# Side-chain changes in a nanobody designed against a GPW/gp25 family protein

The starting design was a nanobody (VHH) of 116 residues, modelled against a helical surface and the neighbouring strands of a GPW/gp25 family protein from Piscirickettsiaceae. All structures and outcomes described here were computed, not measured.

Target sequence: MNRTTGKVLSGIDHLRQRIADVLTTPMGTRVMRRDYGSRVFELIDNPMNERFKVEITMAVYEAFKSPVNGLYDLTLISVSVTANTSGQSFIDIEGKYVPTGEMLKLEQIAL

Starting nanobody sequence: EVQLVESGGGLVQAGGSLRLFCAASGFTLSDYYVAWLRQAPGKRREWVALITDDGFKIYADSVKDRFTISRDNAKNTVSLQMNSLKPEDTAIYFCARFNSGEPPLWGQGTQVTVSS

A model of the two together, with the target as the first chain:
């Protein structure tokens, strides 16, 4: 949420935070929602080669597809996985924001 | 016998188009995620596009808007339409079958060469 402006960006900022929470939560770790989360966390410690980028992309898609994760307000269009020189992994997501129909690009979601 | 065979590679001028095919034998390709990856000489293999078992398509940033992955379940194939080709697209292109918890099954690759 952008507290300085108080504008509609709060909805998009909340979406970004929900996506990050799902992707960084290993499945089976929540007491009441054991199928909440993703398997992305299991993959990020592997060498960041292109095979594992495909597998992370699959895991992101599966997380969006799972209704328990509640990511229904964005229709996923593309996923990009990158790493910086220090080895930190990031996801760029492009999708259609369902409430408005607008195309969104959510960049640099830290894993 | 379980295998993937790529075809459709060749020499094409920059700005041109080429369509690659990935044919599966010994299994039903529509049950799997299928990816295209490519490897230029002296470079690491780079993922290009992914199609899920339910038909969702995901692209690497470097090729989105130029490449289209498609599935033809009746022919047990996946294809890659490559438009607006550039010399940097020159590579051996591989298709691969992906499934969660399994190692990928790789095809043998097909050469694409883009001349300026």

Residues are numbered sequentially along each chain, without an antibody numbering scheme. The binder's CDR2 lay against target Thr57 and Tyr61 and reached the strand at Leu76 to Ser78. CDR1 and CDR3 met the helical surface around target Val54 and Met58, with CDR3 extending to Arg39 and Arg51. The framework contributed contacts near target Glu50 and a salt bridge from binder Lys64 to target Glu94.

Each candidate carried one change and was compared with the template, meaning the best design at that point.

## E102W

The E102W candidate, altered in CDR3, was predicted to bind the target far worse than the template. Binder Glu102 had only grazed target Arg51 and Glu55, and the candidate yielded no reliable pose. Such slight contacts did not explain the loss, although a bulky indole may have disturbed the loop. The change was discarded.

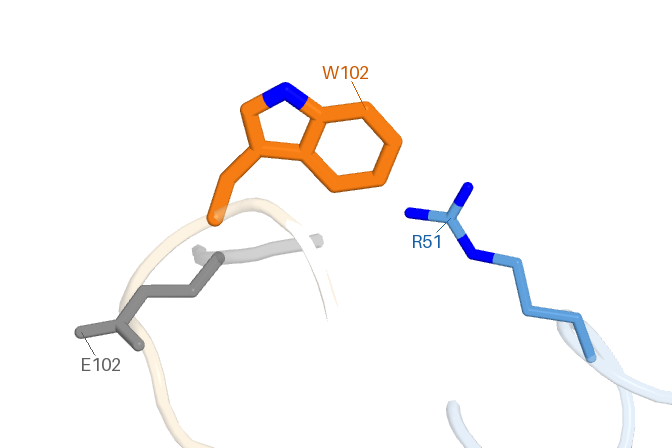
E102W laid onto the template's pose near target Arg51, with the old side chain in gray, the new one in orange and target residues in blue. These views use one predicted model apiece and draw its polar contacts as dashes; a bond that most other predictions lack is treated as absent in the text.

## D54H

Under D54H, in CDR2, the predicted affinity fell sharply. Binder Asp54 had rested against target Tyr61, hydrogen-bonded to it and formed a salt bridge with target Lys65. The histidine candidate could not be placed with confidence. Histidine is larger and lacks the negative charge that complements lysine, which plausibly contributed. Aspartate was retained.

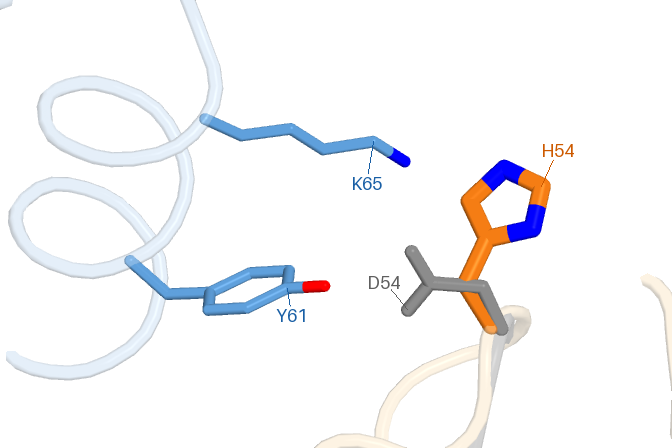
D54H laid onto the template's pose, with target Tyr61 and Lys65.

## F56W

In the modelled complex, the F56W candidate bound more favorably than the template. Binder Phe56, in CDR2, had lain against target Tyr61, Leu76 and Ile77. Tryptophan kept these contacts, reached target Thr57 and hydrogen-bonded to the backbone of Leu76, while binder Trp47 lost its packing against target Glu50.

The indole offers a broader aromatic face and an NH donor that phenylalanine lacks, and both probably suited this junction of helix and strand. F56W was carried forward.

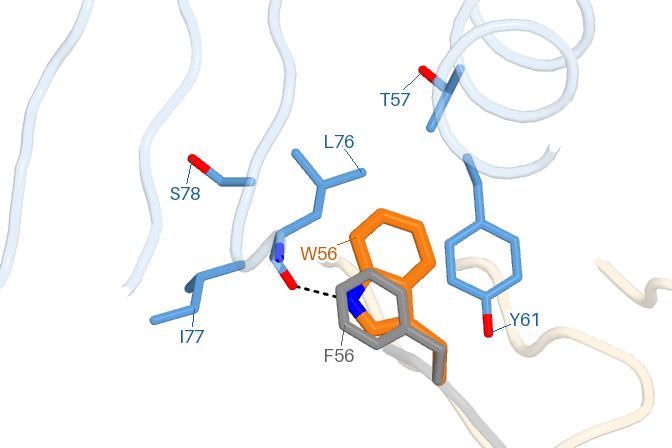
F56W among target Thr57, Tyr61, Leu76, Ile77 and Ser78.

## F98I

The F98I candidate was predicted to be a much poorer binder than the template. In CDR3, Phe98 had spanned target Arg51, Val54, Glu55 and Met58, whereas isoleucine gave no trustworthy pose. Hydrophobicity alone thus appeared insufficient, perhaps because a shorter, branched side chain could not cover the same stretch of helix. The template was kept.

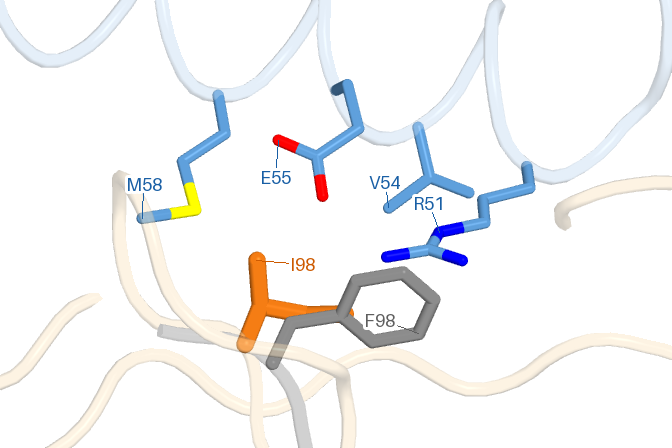
F98I beside target Arg51, Val54, Glu55 and Met58.

## P104D

With P104D included, the binder was expected to underperform the template by a wide margin. Pro104, in CDR3, had packed against target Arg51. Although aspartate might in principle pair with that arginine, no dependable pose emerged. Loss of proline's backbone constraint, or repulsion from nearby target Glu55, could have been responsible. Proline was retained.

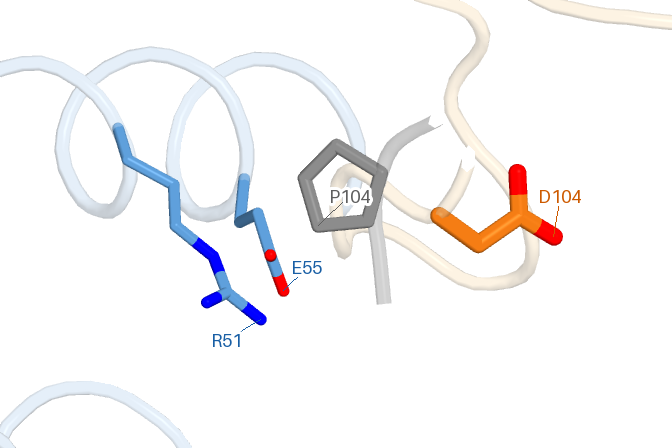
P104D laid onto the template's pose, with target Arg51 and Glu55.

## A35Y

The sequence containing A35Y was predicted to bind far more loosely. Binder Ala35, in CDR1, made only light contact with target Val54 in the template, and the tyrosine candidate had no convincing pose. There was probably too little room for a large side chain, and the change was dropped.

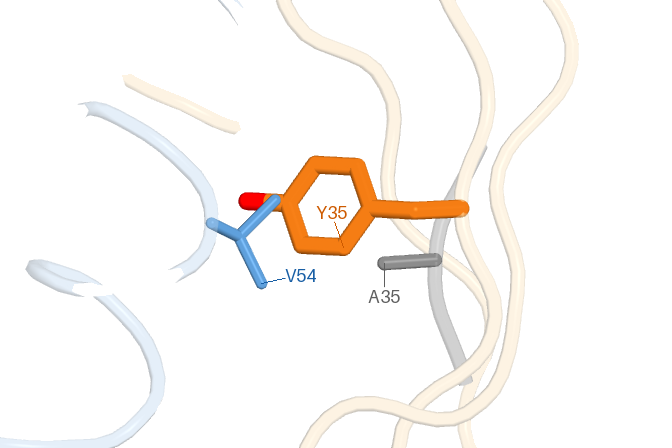
A35Y next to target Val54.

## F98P

For F98P, the prediction was much weaker binding. Proline removed the CDR3 ring that had covered target Arg51, Val54, Glu55 and Met58, and the complex could not be modelled reliably. Proline also restricts the backbone, but the similar result with isoleucine suggested that losing the broad aromatic surface was the shared problem. Phe98 stayed in the binder.

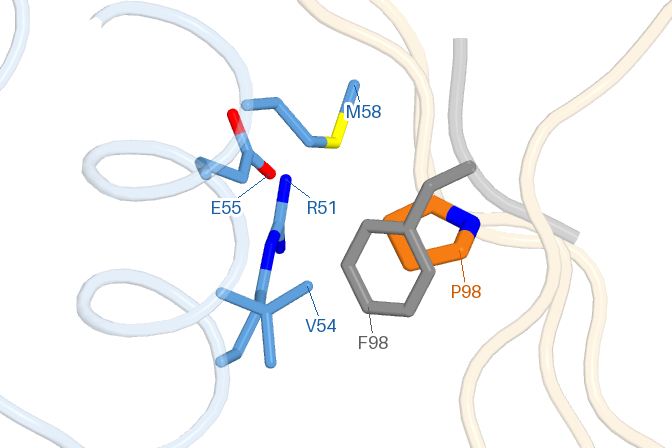
F98P laid onto the template's pose, with target Arg51, Val54, Glu55 and Met58.

## S100R

Under S100R, in CDR3, the computed affinity hardly moved. Binder Ser100 had hydrogen-bonded to target Arg39. Arginine instead packed against target Arg39 and Glu62 and formed a salt bridge with the latter, but it brought a positive charge close to Arg39. Binder Leu50 also lost contact with target Val54. Attraction and repulsion may have roughly cancelled, and the change was not adopted.

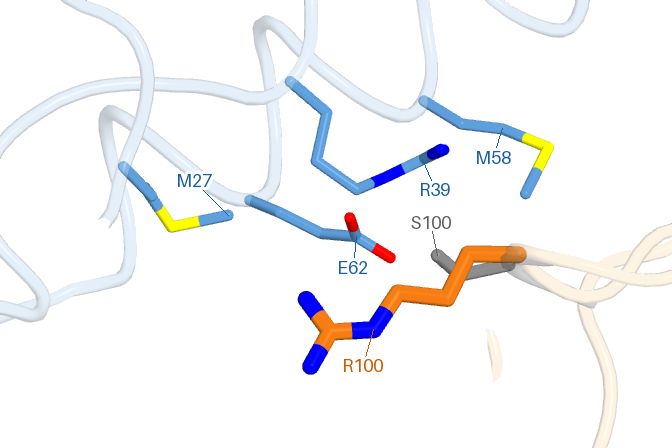
S100R among target Met27, Arg39, Met58 and Glu62.

## N99L

In the modelled complex, the N99L candidate bound about as favorably as the template. Both asparagine and leucine at this CDR3 position only brushed target Met58, so the added hydrophobicity apparently had little to act on. New packing of binder Trp47 against target Glu50, and of binder Ser100 against target Arg39, brought no evident benefit. The template was unchanged.

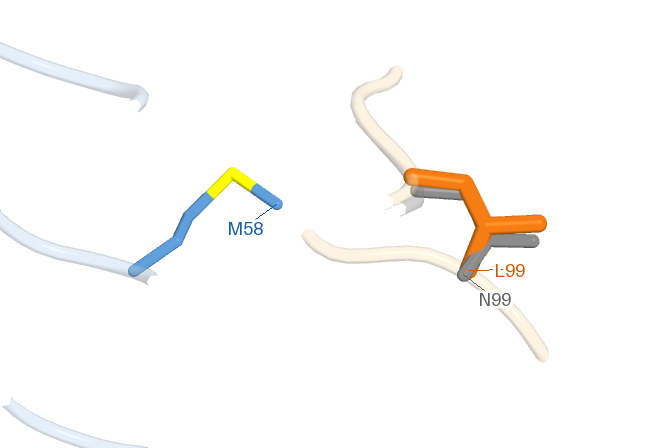
N99L near target Met58.

## S100W

The S100W candidate was predicted to be a better binder than the template. Serine's hydrogen bond to target Arg39 gave way to packing across target Arg39, Leu43, Glu55, Met58, Ala59 and Glu62, together with a hydrogen bond to Glu62. Binder Glu46 lost its contact with target Glu50.

Tryptophan appeared to fill a recess that serine had left largely empty. Like arginine, it engaged target Glu62, but it covered more nonpolar surface and placed no positive charge beside target Arg39. S100W joined F56W in the template.

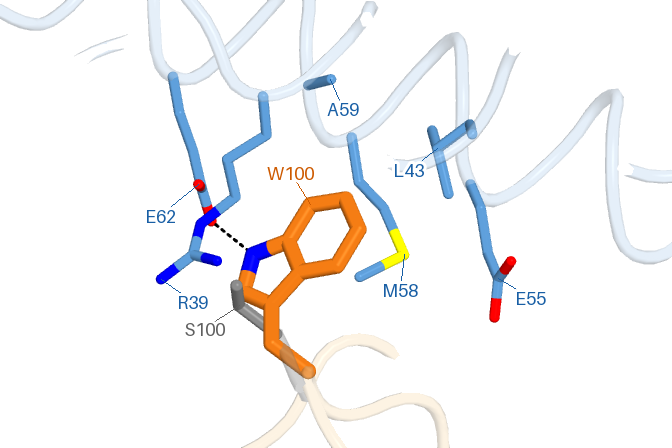
S100W among target Arg39, Leu43, Glu55, Met58, Ala59 and Glu62.

## Y33W

With Y33W included, the binder was expected to fall short of the template. Tyr33, in CDR1, had packed against target Met58, Tyr61 and Glu62 and hydrogen-bonded to Glu62. Tryptophan kept only the Met58 and Tyr61 contacts. Binder Trp100 also lost its packing against target Glu55 and Glu62 and its hydrogen bond to the latter. The larger ring therefore seemed both to forfeit the hydroxyl's interaction and to unsettle Trp100. Tyrosine was retained.

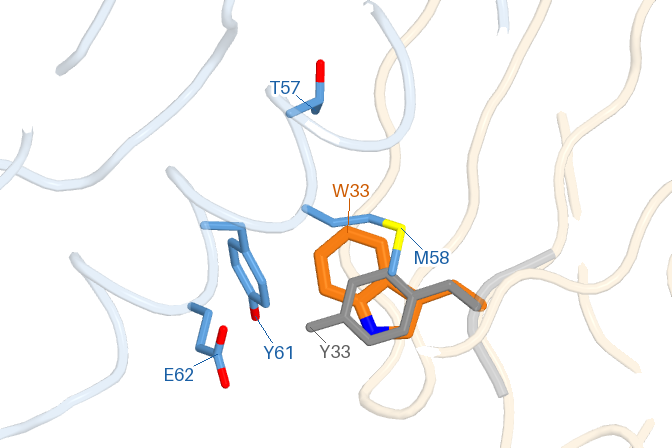
Y33W beside target Thr57, Met58, Tyr61 and Glu62.

## D54L

The sequence containing D54L was predicted to bind more loosely. Leucine packed against target Lys65 but gave up aspartate's salt bridge and its contacts with target Tyr61. Binder Thr52 and Asp53 formed hydrogen bonds to that tyrosine instead, and binder Leu50 shifted from target Val54 to Met58. Binder Trp56 lost both its contact with target Thr57 and its hydrogen bond to the Leu76 backbone.

Together with the histidine result, this suggested that the carboxylate helped to hold CDR2 in position. The change was discarded.

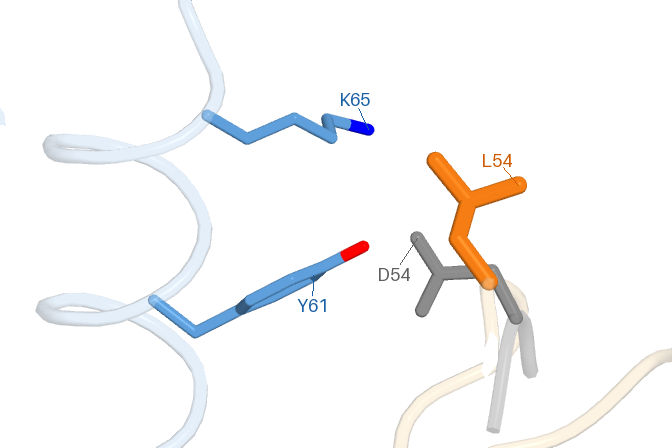
D54L with target Tyr61 and Lys65.

## I58N

For I58N, in CDR2, the prediction was improved binding. Binder Ile58 had lain against target Thr57, Ser78 and Val79. Asparagine gave up the Ser78 contact, kept the others and hydrogen-bonded to the Val79 backbone. Binder Trp56 also reached target Val79, and binder Lys64 regained its salt bridge with target Glu94, while binder Leu50 lost contact with target Val54.

An exposed strand edge presents backbone groups that an amide can satisfy and a hydrocarbon cannot, which may explain the gain. I58N was carried forward.

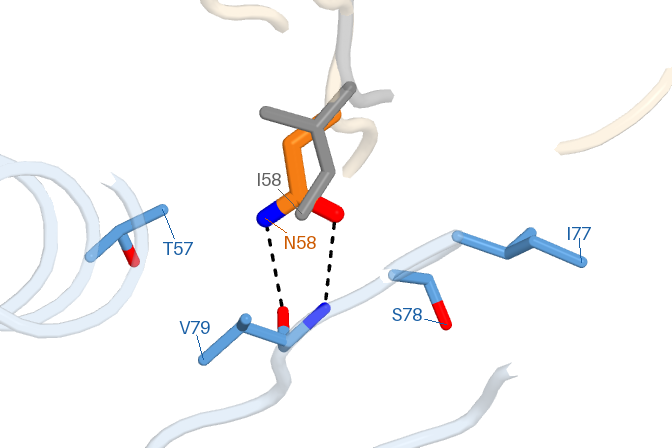
I58N beside target Thr57, Ile77, Ser78 and Val79.

## L50M

Under L50M, in CDR2, the predicted affinity stayed essentially level. Methionine preserved leucine's contact with target Thr57 and added one with target Val54, but binder Trp100 no longer packed against target Glu55. The position seemed to tolerate either aliphatic side chain, and leucine was kept.

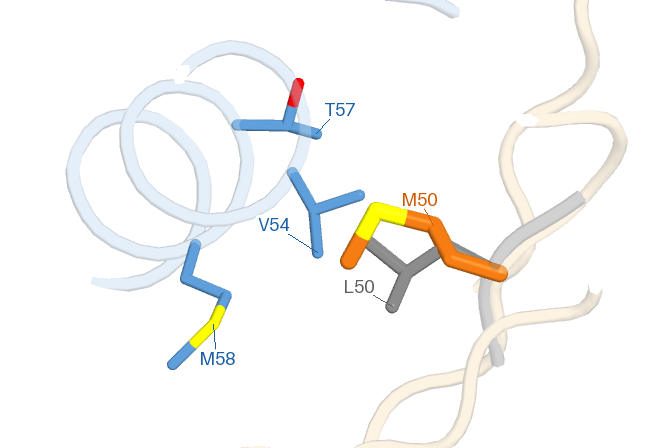
L50M near target Val54, Thr57 and Met58.

## P103G

In the modelled complex, the P103G candidate bound about as well as the template. Proline and glycine at this CDR3 position both made only marginal contact with target Arg51. The ring of binder Pro103 thus appeared to contribute little, but its removal offered no advantage and was not adopted.

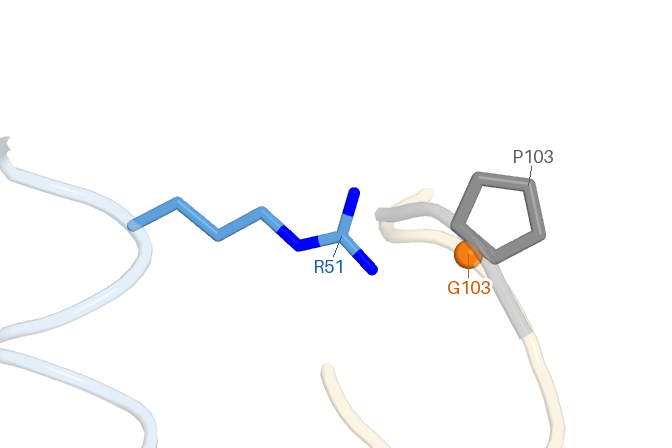
P103G near target Arg51.

## A35M

The A35M candidate was predicted to be a far worse binder than the template. Methionine packed against target Val54, as alanine had, but the surrounding interface shifted. Binder Trp47, Leu50 and Asp54 lost their packing against target Lys53, Thr57 and Tyr61, respectively. Binder Leu50 gained contact with target Met58, and the backbone of binder Glu102 hydrogen-bonded to target Arg51. As with tyrosine, extra bulk probably prevented close seating against the helix. Alanine was retained.

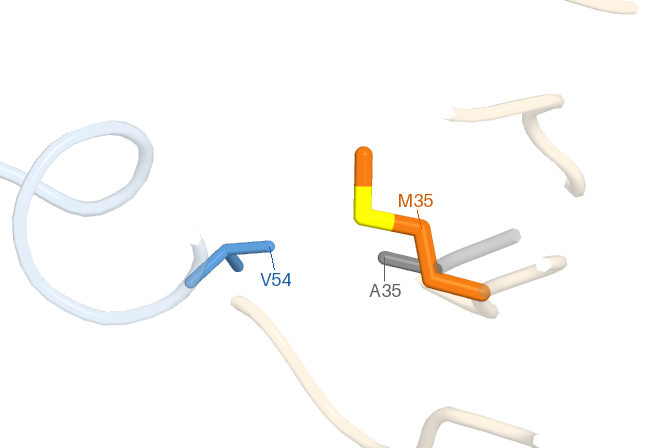
A35M against target Val54.

## The final design

The best design overall was F56W/I58N/S100W. It was predicted to bind far better than the starting nanobody, and its interface was modelled with confidence.

Final nanobody sequence: EVQLVESGGGLVQAGGSLRLFCAASGFTLSDYYVAWLRQAPGKRREWVALITDDGWKNYADSVKDRFTISRDNAKNTVSLQMNSLKPEDTAIYFCARFNWGEPPLWGQGTQVTVSS

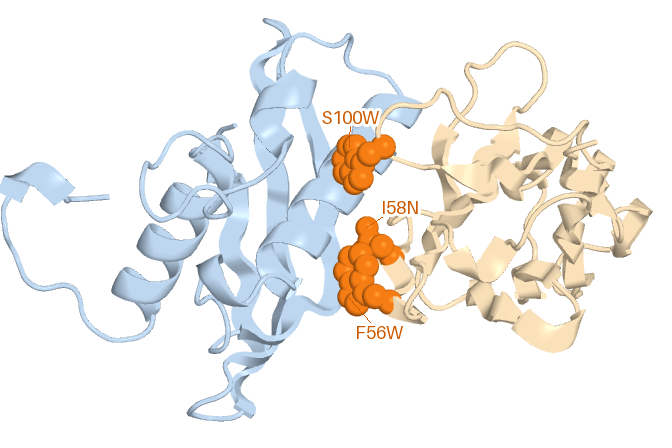
The whole final complex, with the target in pale blue, the binder in pale orange and the side chains that differ from the start as orange spheres.

## What the target wants from a binder

On the helical surface, the predictions favored aromatic side chains matched to their sites. Binder Phe98 covered the stretch from target Arg51 to Met58, Trp100 filled the recess around target Arg39, Leu43 and Ala59, and Tyr33 joined Trp100 in hydrogen-bonding to target Glu62. Along the strand, they favored side chains able to bond to the target backbone: binder Trp56 to Leu76 and binder Asn58 to Val79. They also favored keeping binder Asp54 beside target Tyr61 and Lys65, a small residue at binder position 35 facing target Val54, and binder Pro104 against target Arg51.

The predictions argued against added bulk at binder positions 33, 35 and 102, loss of the acid at 54, loss of the aromatic ring at 98, and aspartate at 104. A positive charge at binder position 100, next to target Arg39, brought no net gain, and the changes tried at 50, 99 and 103 made little difference.